# Mutating a minibinder against nuclear transport factor 2

The target is nuclear transport factor 2 from Tunicata.

Target sequence: MNPQCELIATNFAQVYYSAFQGDRSKLKDLYCEASQMTFEGKSYQGTADIMKKLQELPFKKVMHSITSFDCQPILGVDGGEAVTLVIMGQLKTDDDPPHSFVQNFLLRKAGDAYVIGNEMFRMVLHHS

Starting binder: DEEDEESEFALETIFFIIRQAKKAIEEAGDPEAAREIVKNFKEYIKSNASNLDDSKGDRIIEALEEGDEDGDEGGDVDDVLDFLADLEEELLQ

Predicted structure:
């Protein structure tokens, strides 16, 4: 079991949300051709497809408020080289009110770095 | 107003990341990994400084620059934790 799972996930989240809120083109380095993303129920695969979706999102400014952060090493996977991460919180786009979201990542080691193998994102709509 | 709401929204994530970083560093006890967390945290702040009001943004940047001279270059886990605790205290003012 990798005792640094928390460090890997924390470091990843800092990089991910910094790029997402700042220069989203930098997210390209976190994906690979095998990466899969489900975004609000629609599927995207590979760096180019995923980046096209993320860069086409219809807002100029986005901010995140993270309220929950849970991570685990993936047991039984090739020497513990994977980490699963669930993040919940709120995001605020442009002048719109904040909305709750949940986002999940499966991080896999690629060389000396971790990349996103799988990702799911969904806005949470429990009341309206 | 809206700039105050945006600054508070950004500050909430910064507090969360500081606390999560401290937890992760304490559990792992690895000084090189701890320094990497601080490095990436500094990049997060620099990339998103416009989301903070000017007084808090200036204070956090100033604290990060002081930490660079003391915490990054030779610090062990305790030095990194002290840096993060000092930063958290600064932001609460």
């Amino acid at each position: 079991m990798n005792p640094q799972c928390e460090l890997i996930a924390t470091n990843f989240a800092q990089v991910y949300y910094s790029a997402f809120q700042g220069d989203r083109s930098k997210l390209k380095d976190l994906y690979c051709e095998a990466s899969q993303m489900t975004f609000e129920g629609k599927s995207y695969q590979g760096t180019a497809d995923i980046m096209k979706k993320l860069q086409e999102l219809p807002f100029k400014k986005v901010m995140h408020s993270i309220t929950s952060f849970d991570c685990q090493p993936i047991l039984g996977v090739d020497g513990g080289e994977a980490v699963t991460l669930v993040i919940m919180g709120q995001l605020k786009t442009d002048d719109d009110p904040p909305h709750s979201f949940v986002q999940n990542f499966l991080l896999r080691k690629a060389g000396d770095a971790y990349v996103i193998g799988n990702e799911m994102f969904r806005m949470v709509l429990h009341h309206s | 107003d809206e700039e105050d709401e945006e600054s508070e929204f950004a500050l909430e994530t910064i507090f969360f990341i500081i606390r999560q970083a401290k937890k992760a560093i304490e559990e792992a006890g690895d000084p090189e990994a701890a320094r990497e967390i601080v490095k990436n945290f500094k990049e997060y702040i620099k990339s998103n400084a416009s989301n903070l009001d000017d007084s808090k943004g200036d204070r956090i940047i100033e604290a990060l620059e002081e930490g660079d001279e003391d915490g990054d270059e030779g610090g062990d886990v305790d030095d990194v934790l002290d840096f993060l605790a000092d930063l958290e205290e600064e932001l609460l003012q």

All structures and binding effects here are computed estimates that experiments would have to confirm.

## F9->S/N40->G/N48->S

With F9->S/N40->G/N48->S, predicted binding is greatly weakened relative to the starting design. F9, on the binder's first helix, lies against target M63, H64, S65, Q90, L91, K92 and P98. On the second helix, N40 and N48 hydrogen-bond to target N11 and Q21. Shrinking all three probably removes too much support, and the mutant cannot be placed reliably.

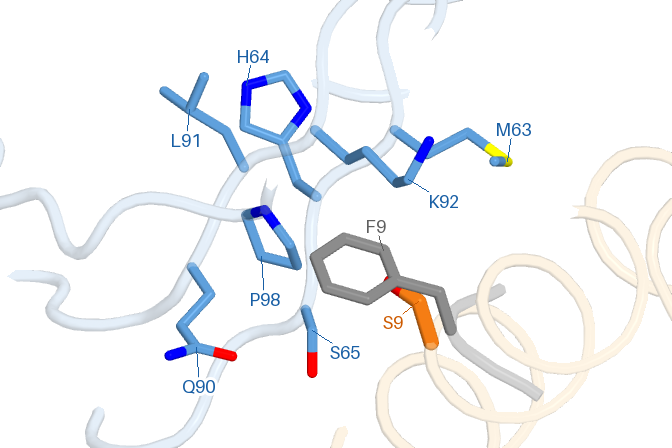
F9->S beside target M63 to S65, Q90 to K92 and P98, with the old side chain gray, the new one orange and target residues blue. Dashes in these pictures mark polar contacts in a single prediction; some don't hold up in repeat predictions, and the text doesn't count them.

## Y44->L

Y44->L is predicted to make the binder bind much worse. Y44, on the second helix, rests on target Y17 and S18. With leucine no dependable pose emerges, suggesting that in this sequence the interface relies on the broader ring.

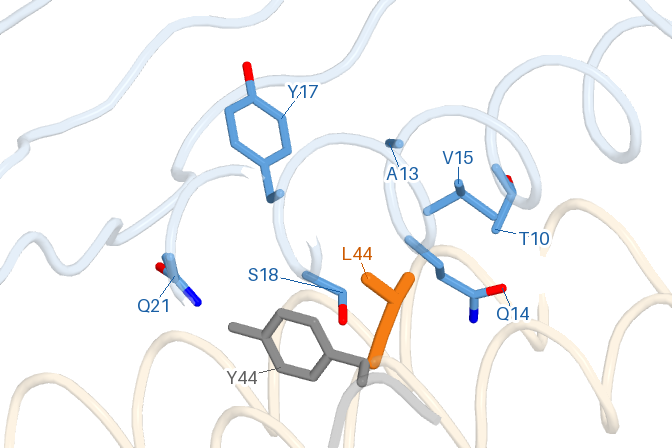
Y44->L overlaid on the earlier pose, near target Q14, Y17, S18 and Q21.

## A33->W

For this binder, A33->W is roughly neutral for predicted binding. Tryptophan keeps alanine's contact with target L7, reaches I8 and N11, and hydrogen-bonds to Q4. These extra contacts bring no clear gain, so the starting design remains the best so far.

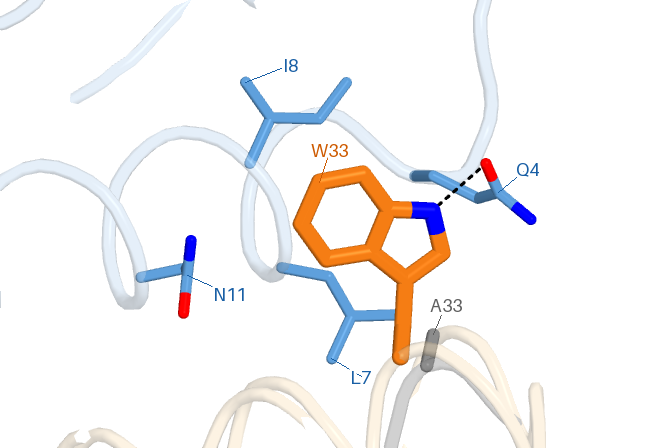
A33->W with target Q4, L7, I8 and N11.

## F16->Y/A24->L/E36->H/F41->I

Owing to F16->Y/A24->L/E36->H/F41->I, the modelled complex weakens sharply. Binder F16 covers the target strand from I66 to F69, and A24 sits against target E6 and L7, while E36 and F41 only graze the target. The added hydroxyl or larger leucine may fit badly, but without a trustworthy pose the cause stays open.

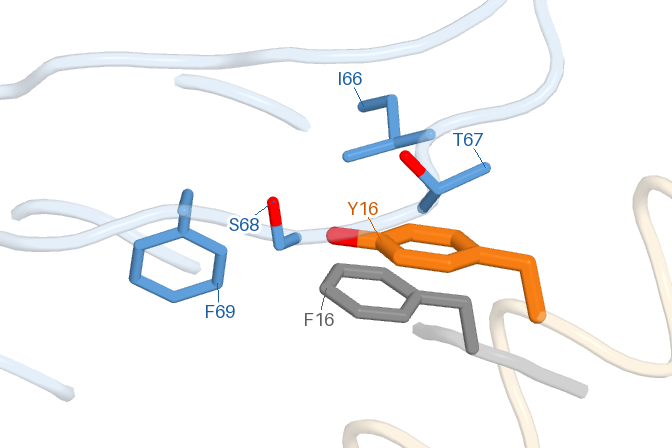
F16->Y with target I66, T67, S68 and F69.

## A24->R/E43->D/N51->S

A24->R/E43->D/N51->S leaves predicted binding far below that of the best design so far. Arginine might pair with target E6, but it is long and charged for a spot beside L7. The other mutations shorten binder side chains near target S18 and M63. The pose is too uncertain to separate these effects.

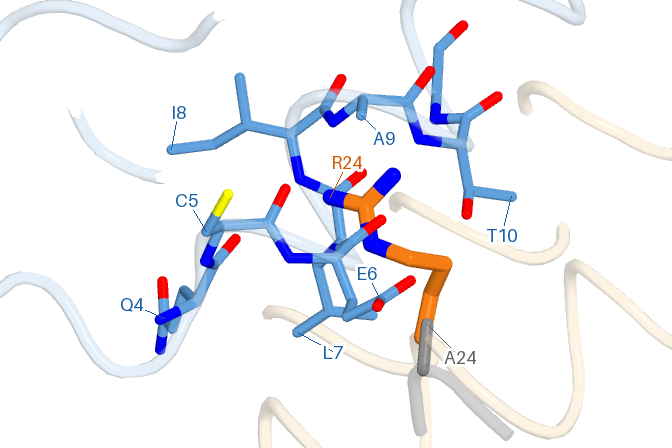
A24->R overlaid on the earlier pose, near target E6, L7 and T10.

## E5->D/A21->E/I37->W

The binder is expected to bind much worse with E5->D/A21->E/I37->W. Its E5 and A21 only brush target K92 and T10, while I37 leans on target L7. A new charge and a bulky ring could both crowd the target's helix, though no reliable pose confirms this.

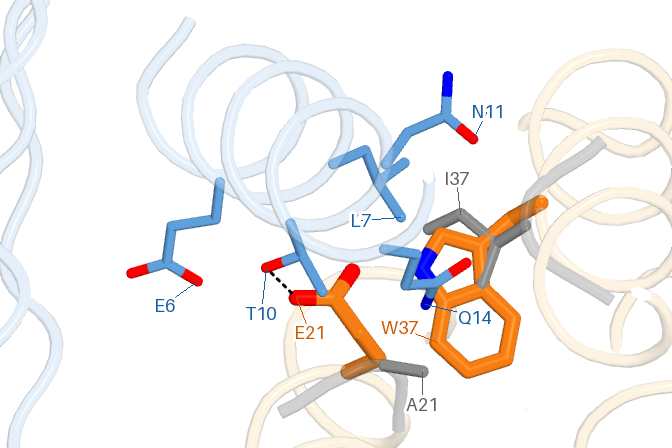
I37->W and A21->E with target E6, L7, T10, N11 and Q14.

## E2->K/A24->V/E27->D/N51->F

For this binder, E2->K/A24->V/E27->D/N51->F makes little predicted difference. V24 extends its packing to target T10, and F51 reaches target K61. However, K2 gives up the salt bridge to target K92, and D27 still puts a negative charge near target E6. Gains and losses may cancel, and the mutant is not kept.

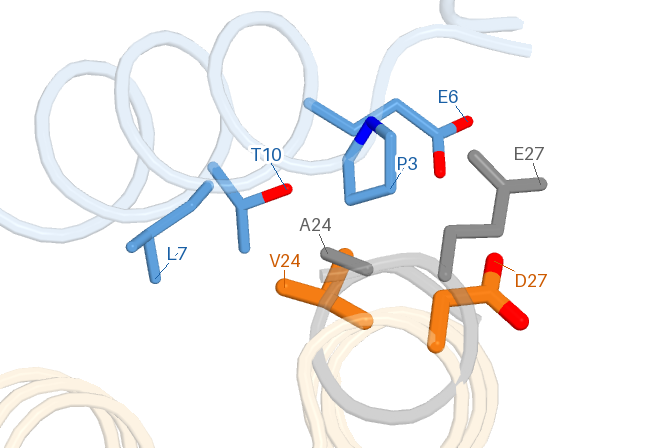
A24->V and E27->D with target P3, E6, L7 and T10.

## T13->H/A21->S/E27->D/I37->F

With T13->H/A21->S/E27->D/I37->F, the modelled complex holds about as well as before. Like threonine, H13 hydrogen-bonds to the backbone of target H64 and I66, though the bond to S65 goes. F37 trades target L7 for Q14, D27 touches target P3, and S21 stays marginal. The starting design remains the best so far.

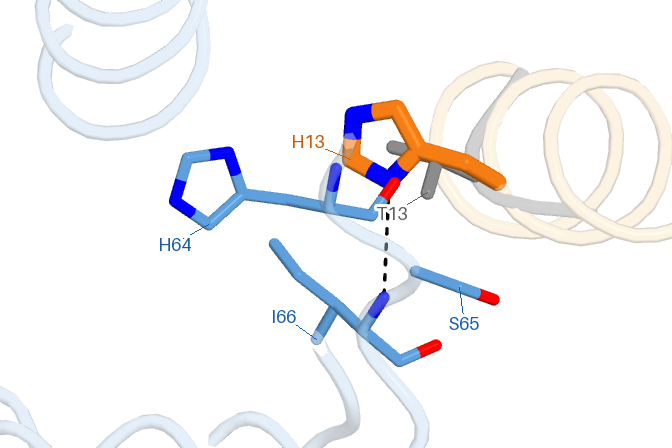
T13->H with target H64, S65 and I66.

## I17->V/A24->S/I37->V

Predicted binding is weakened by I17->V/A24->S/I37->V, and the pose becomes uncertain. The valines shorten side chains that rest on target Q14 and L7, and serine brings a hydroxyl next to L7. Thinner nonpolar packing along the target's helix is a plausible cause.

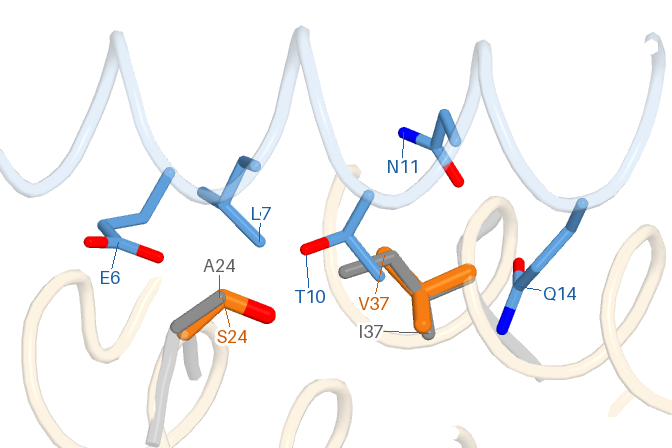
I37->V and A24->S with target E6, L7, T10, N11 and Q14.

## F9->L/A28->D/E36->W

F9->L/A28->D/E36->W is predicted to make binding much worse. Leucine offers less surface to the target patch around M63 and P98, aspartate puts a charge where A28 meets target L7, and tryptophan adds bulk near target N11. Any of these could explain why no convincing pose forms.

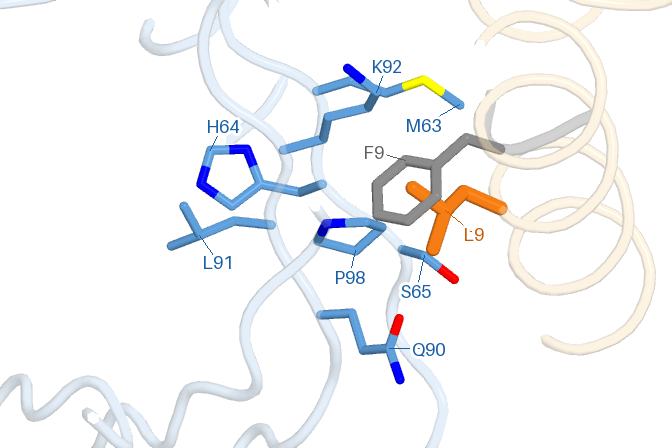
F9->L with target M63 to S65, Q90 to K92 and P98.

## E5->L/F9->L/F41->R

For this binder, E5->L/F9->L/F41->R severely hinders predicted binding, again leaving the pose unresolved. E5 and F41 have little contact with the target, although arginine at 41 could disturb the binder's own core. Losing F9 is the recurring feature, which suggests that its ring matters without isolating the effect.

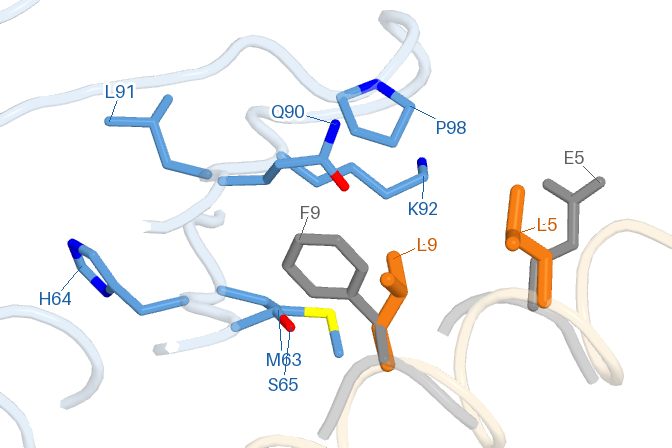
F9->L and E5->L overlaid on the earlier pose, near target M63, K92 and P98.

## E12->V/A21->L/F41->Y

Owing to E12->V/A21->L/F41->Y, the complex is expected to weaken. Valine cannot reproduce E12's hydrogen bond to target S65, and the other mutations enlarge residues near target T10 and Q14. The mutant has no settled pose to show which matters.

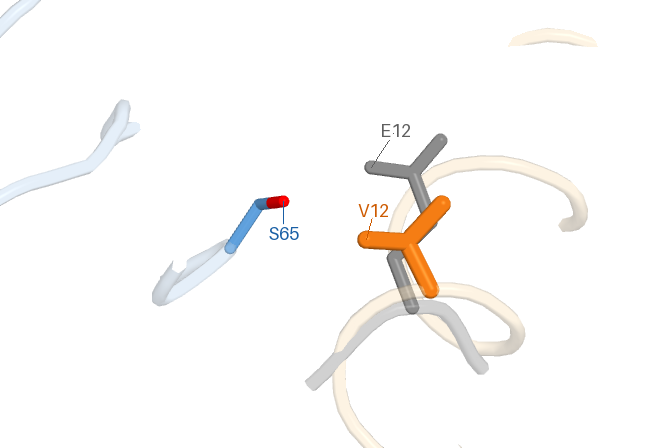
E12->V with target S65.

## I37->L

With I37->L alone, predicted binding improves. Isoleucine touches target L7, whereas leucine also reaches T10 and Q14. Leucine branches farther from the backbone, which may seat it better against the target's helix. Binder S47 also gains a hydrogen bond to target Q21. This is now the best design so far.

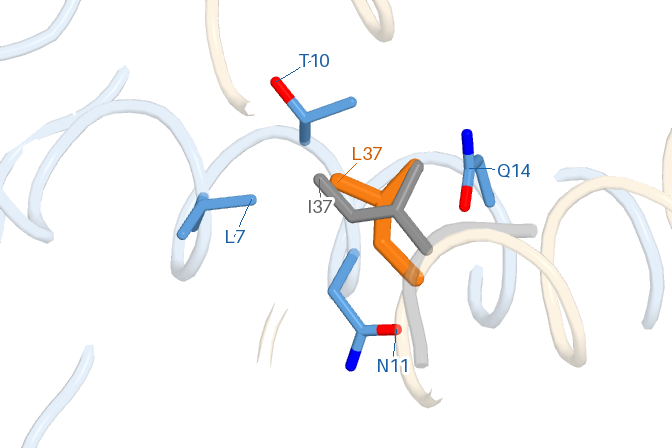
I37->L with target L7, T10, N11 and Q14.

## F16->N/A28->V/N48->T

F16->N/A28->V/N48->T is predicted to make the binder bind better. N16 exchanges packing on target I66 and F69 for a hydrogen bond to S65. V28 stays on target L7, and T48 keeps the bond to target Q21 while adding contact with M63. All three are carried forward, with the credit undivided.

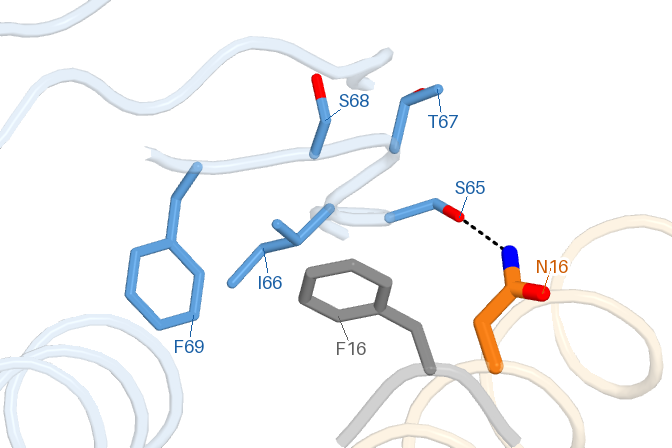
F16->N with target S65 to F69.

## N16->F/I17->F/A24->V/E36->S

For this binder, N16->F/I17->F/A24->V/E36->S helps predicted binding. F16 again covers target I66 and F69. Position 17, which had lost steady contact, now packs on target A13 and Q14, and V24 meets target E6 and L7. S36 only skims target N11. Broader nonpolar contact probably contributes, and the whole set is kept.

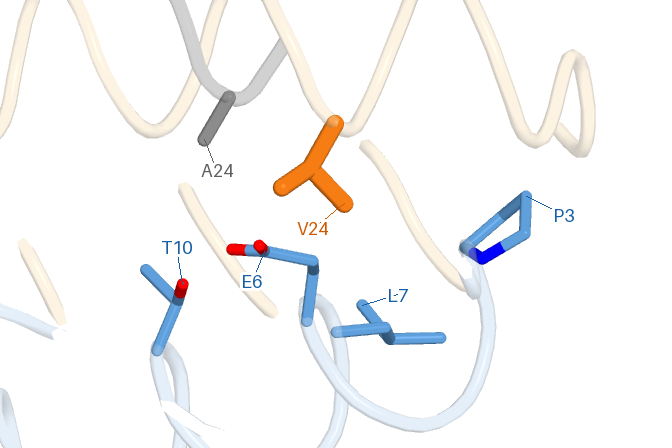
A24->V with target P3, E6, L7 and T10.

## F16->E

Owing to F16->E, the modelled complex weakens. Glutamate hardly reaches target I66 and T67 and loses F69, while binder T13 loses its hydrogen bonds to the backbone of target S65 and I66. Since neutral asparagine was tolerated earlier, charge on this nonpolar patch may matter alongside the missing ring. F16 stays.

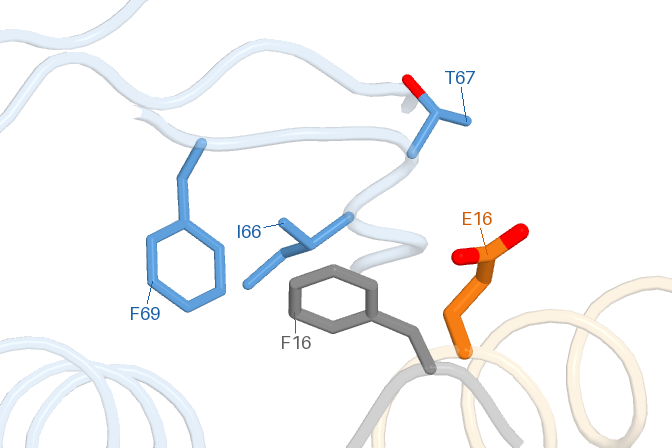
F16->E with target I66, T67 and F69.

## A10->V/A21->N/Y44->L

A10->V/A21->N/Y44->L improves predicted binding over the best design so far and is carried forward. V10 turns a glancing contact with target M63 into packing, and N21 adds a hydrogen bond to target Q14. L44 loses tyrosine's bond to target Q21 but rests on Q14, Y17 and S18. Y44->L alone was very costly in the starting design's prediction, so the other accumulated mutations may now compensate.

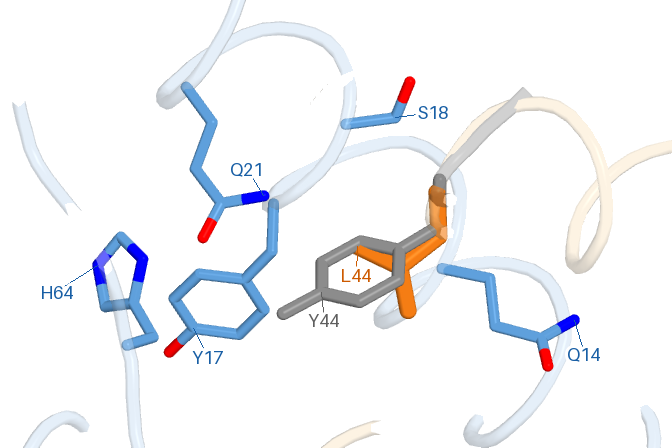
Y44->L with target Q14, Y17, S18, Q21 and H64.

## E27->D/V28->I/L37->F

The binder is predicted to bind worse with E27->D/V28->I/L37->F. Both E27 and V28 touch target P3, but D27 has no steady contact and I28 shifts to target L7. F37 keeps leucine's contacts, while binder A33 and F41 lose their packing on the target. The larger ring may displace them, though that is not tested separately.

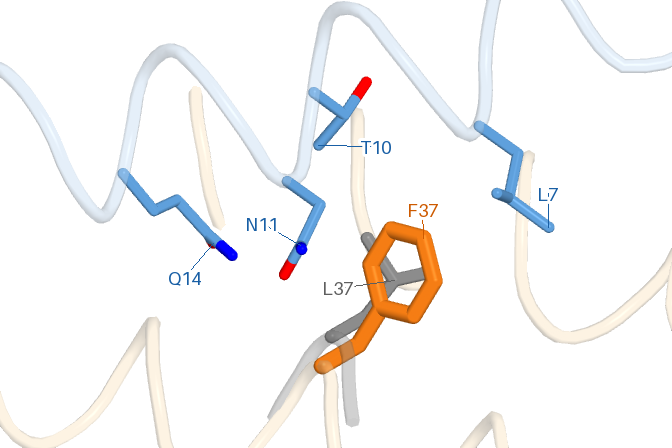
L37->F with target L7, T10, N11 and Q14.

## The final design

The best design overall is the A10->V/A21->N/Y44->L mutant, which also inherits I17->F/A24->V/A28->V/E36->S/I37->L/N48->T. It is predicted to bind far better than the starting design.

Final binder: DEEDEESEFVLETIFFFIRQNKKVIEEVGDPEAARSLVKNFKELIKSTASNLDDSKGDRIIEALEEGDEDGDEGGDVDDVLDFLADLEEELLQ

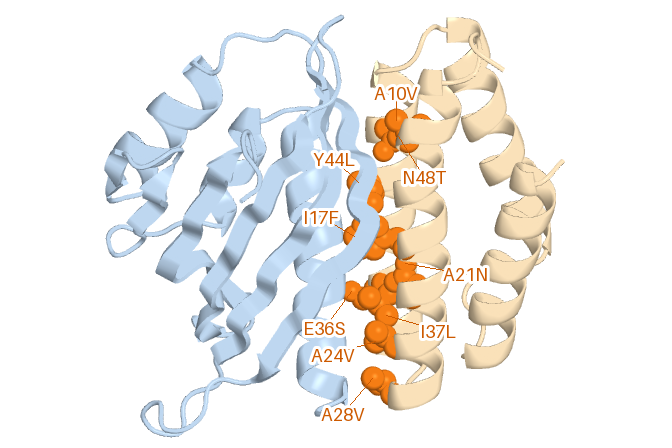
The final complex, with the target pale blue, the binder pale orange and side chains that differ from the start as orange spheres.

## What this target wants

Along the target's strands, the predictions favor aromatic rings at binder positions 9 and 16, over the M63 to P98 patch and I66 to F69 respectively. Between them, position 13 suits a side chain that hydrogen-bonds to the target's backbone.

Along the target's helix, they favor leucine at 37, the only gain traced to a single mutation. F17, V24 and V28 add nonpolar contact, though each arrived in a group. Binder Q20, N21, N40 and T48 supply neutral hydrogen-bonding partners for target T10, Q14, N11 and Q21. Position 44 packs on target Y17 and S18, with leucine workable only in the later sequence.

The predictions argue against glutamate at 16 and, less directly, against shrinking F9, placing charges at 24 or 28 beside target L7, or putting tryptophan at 37. Extra bulk at 33 brings no predicted benefit.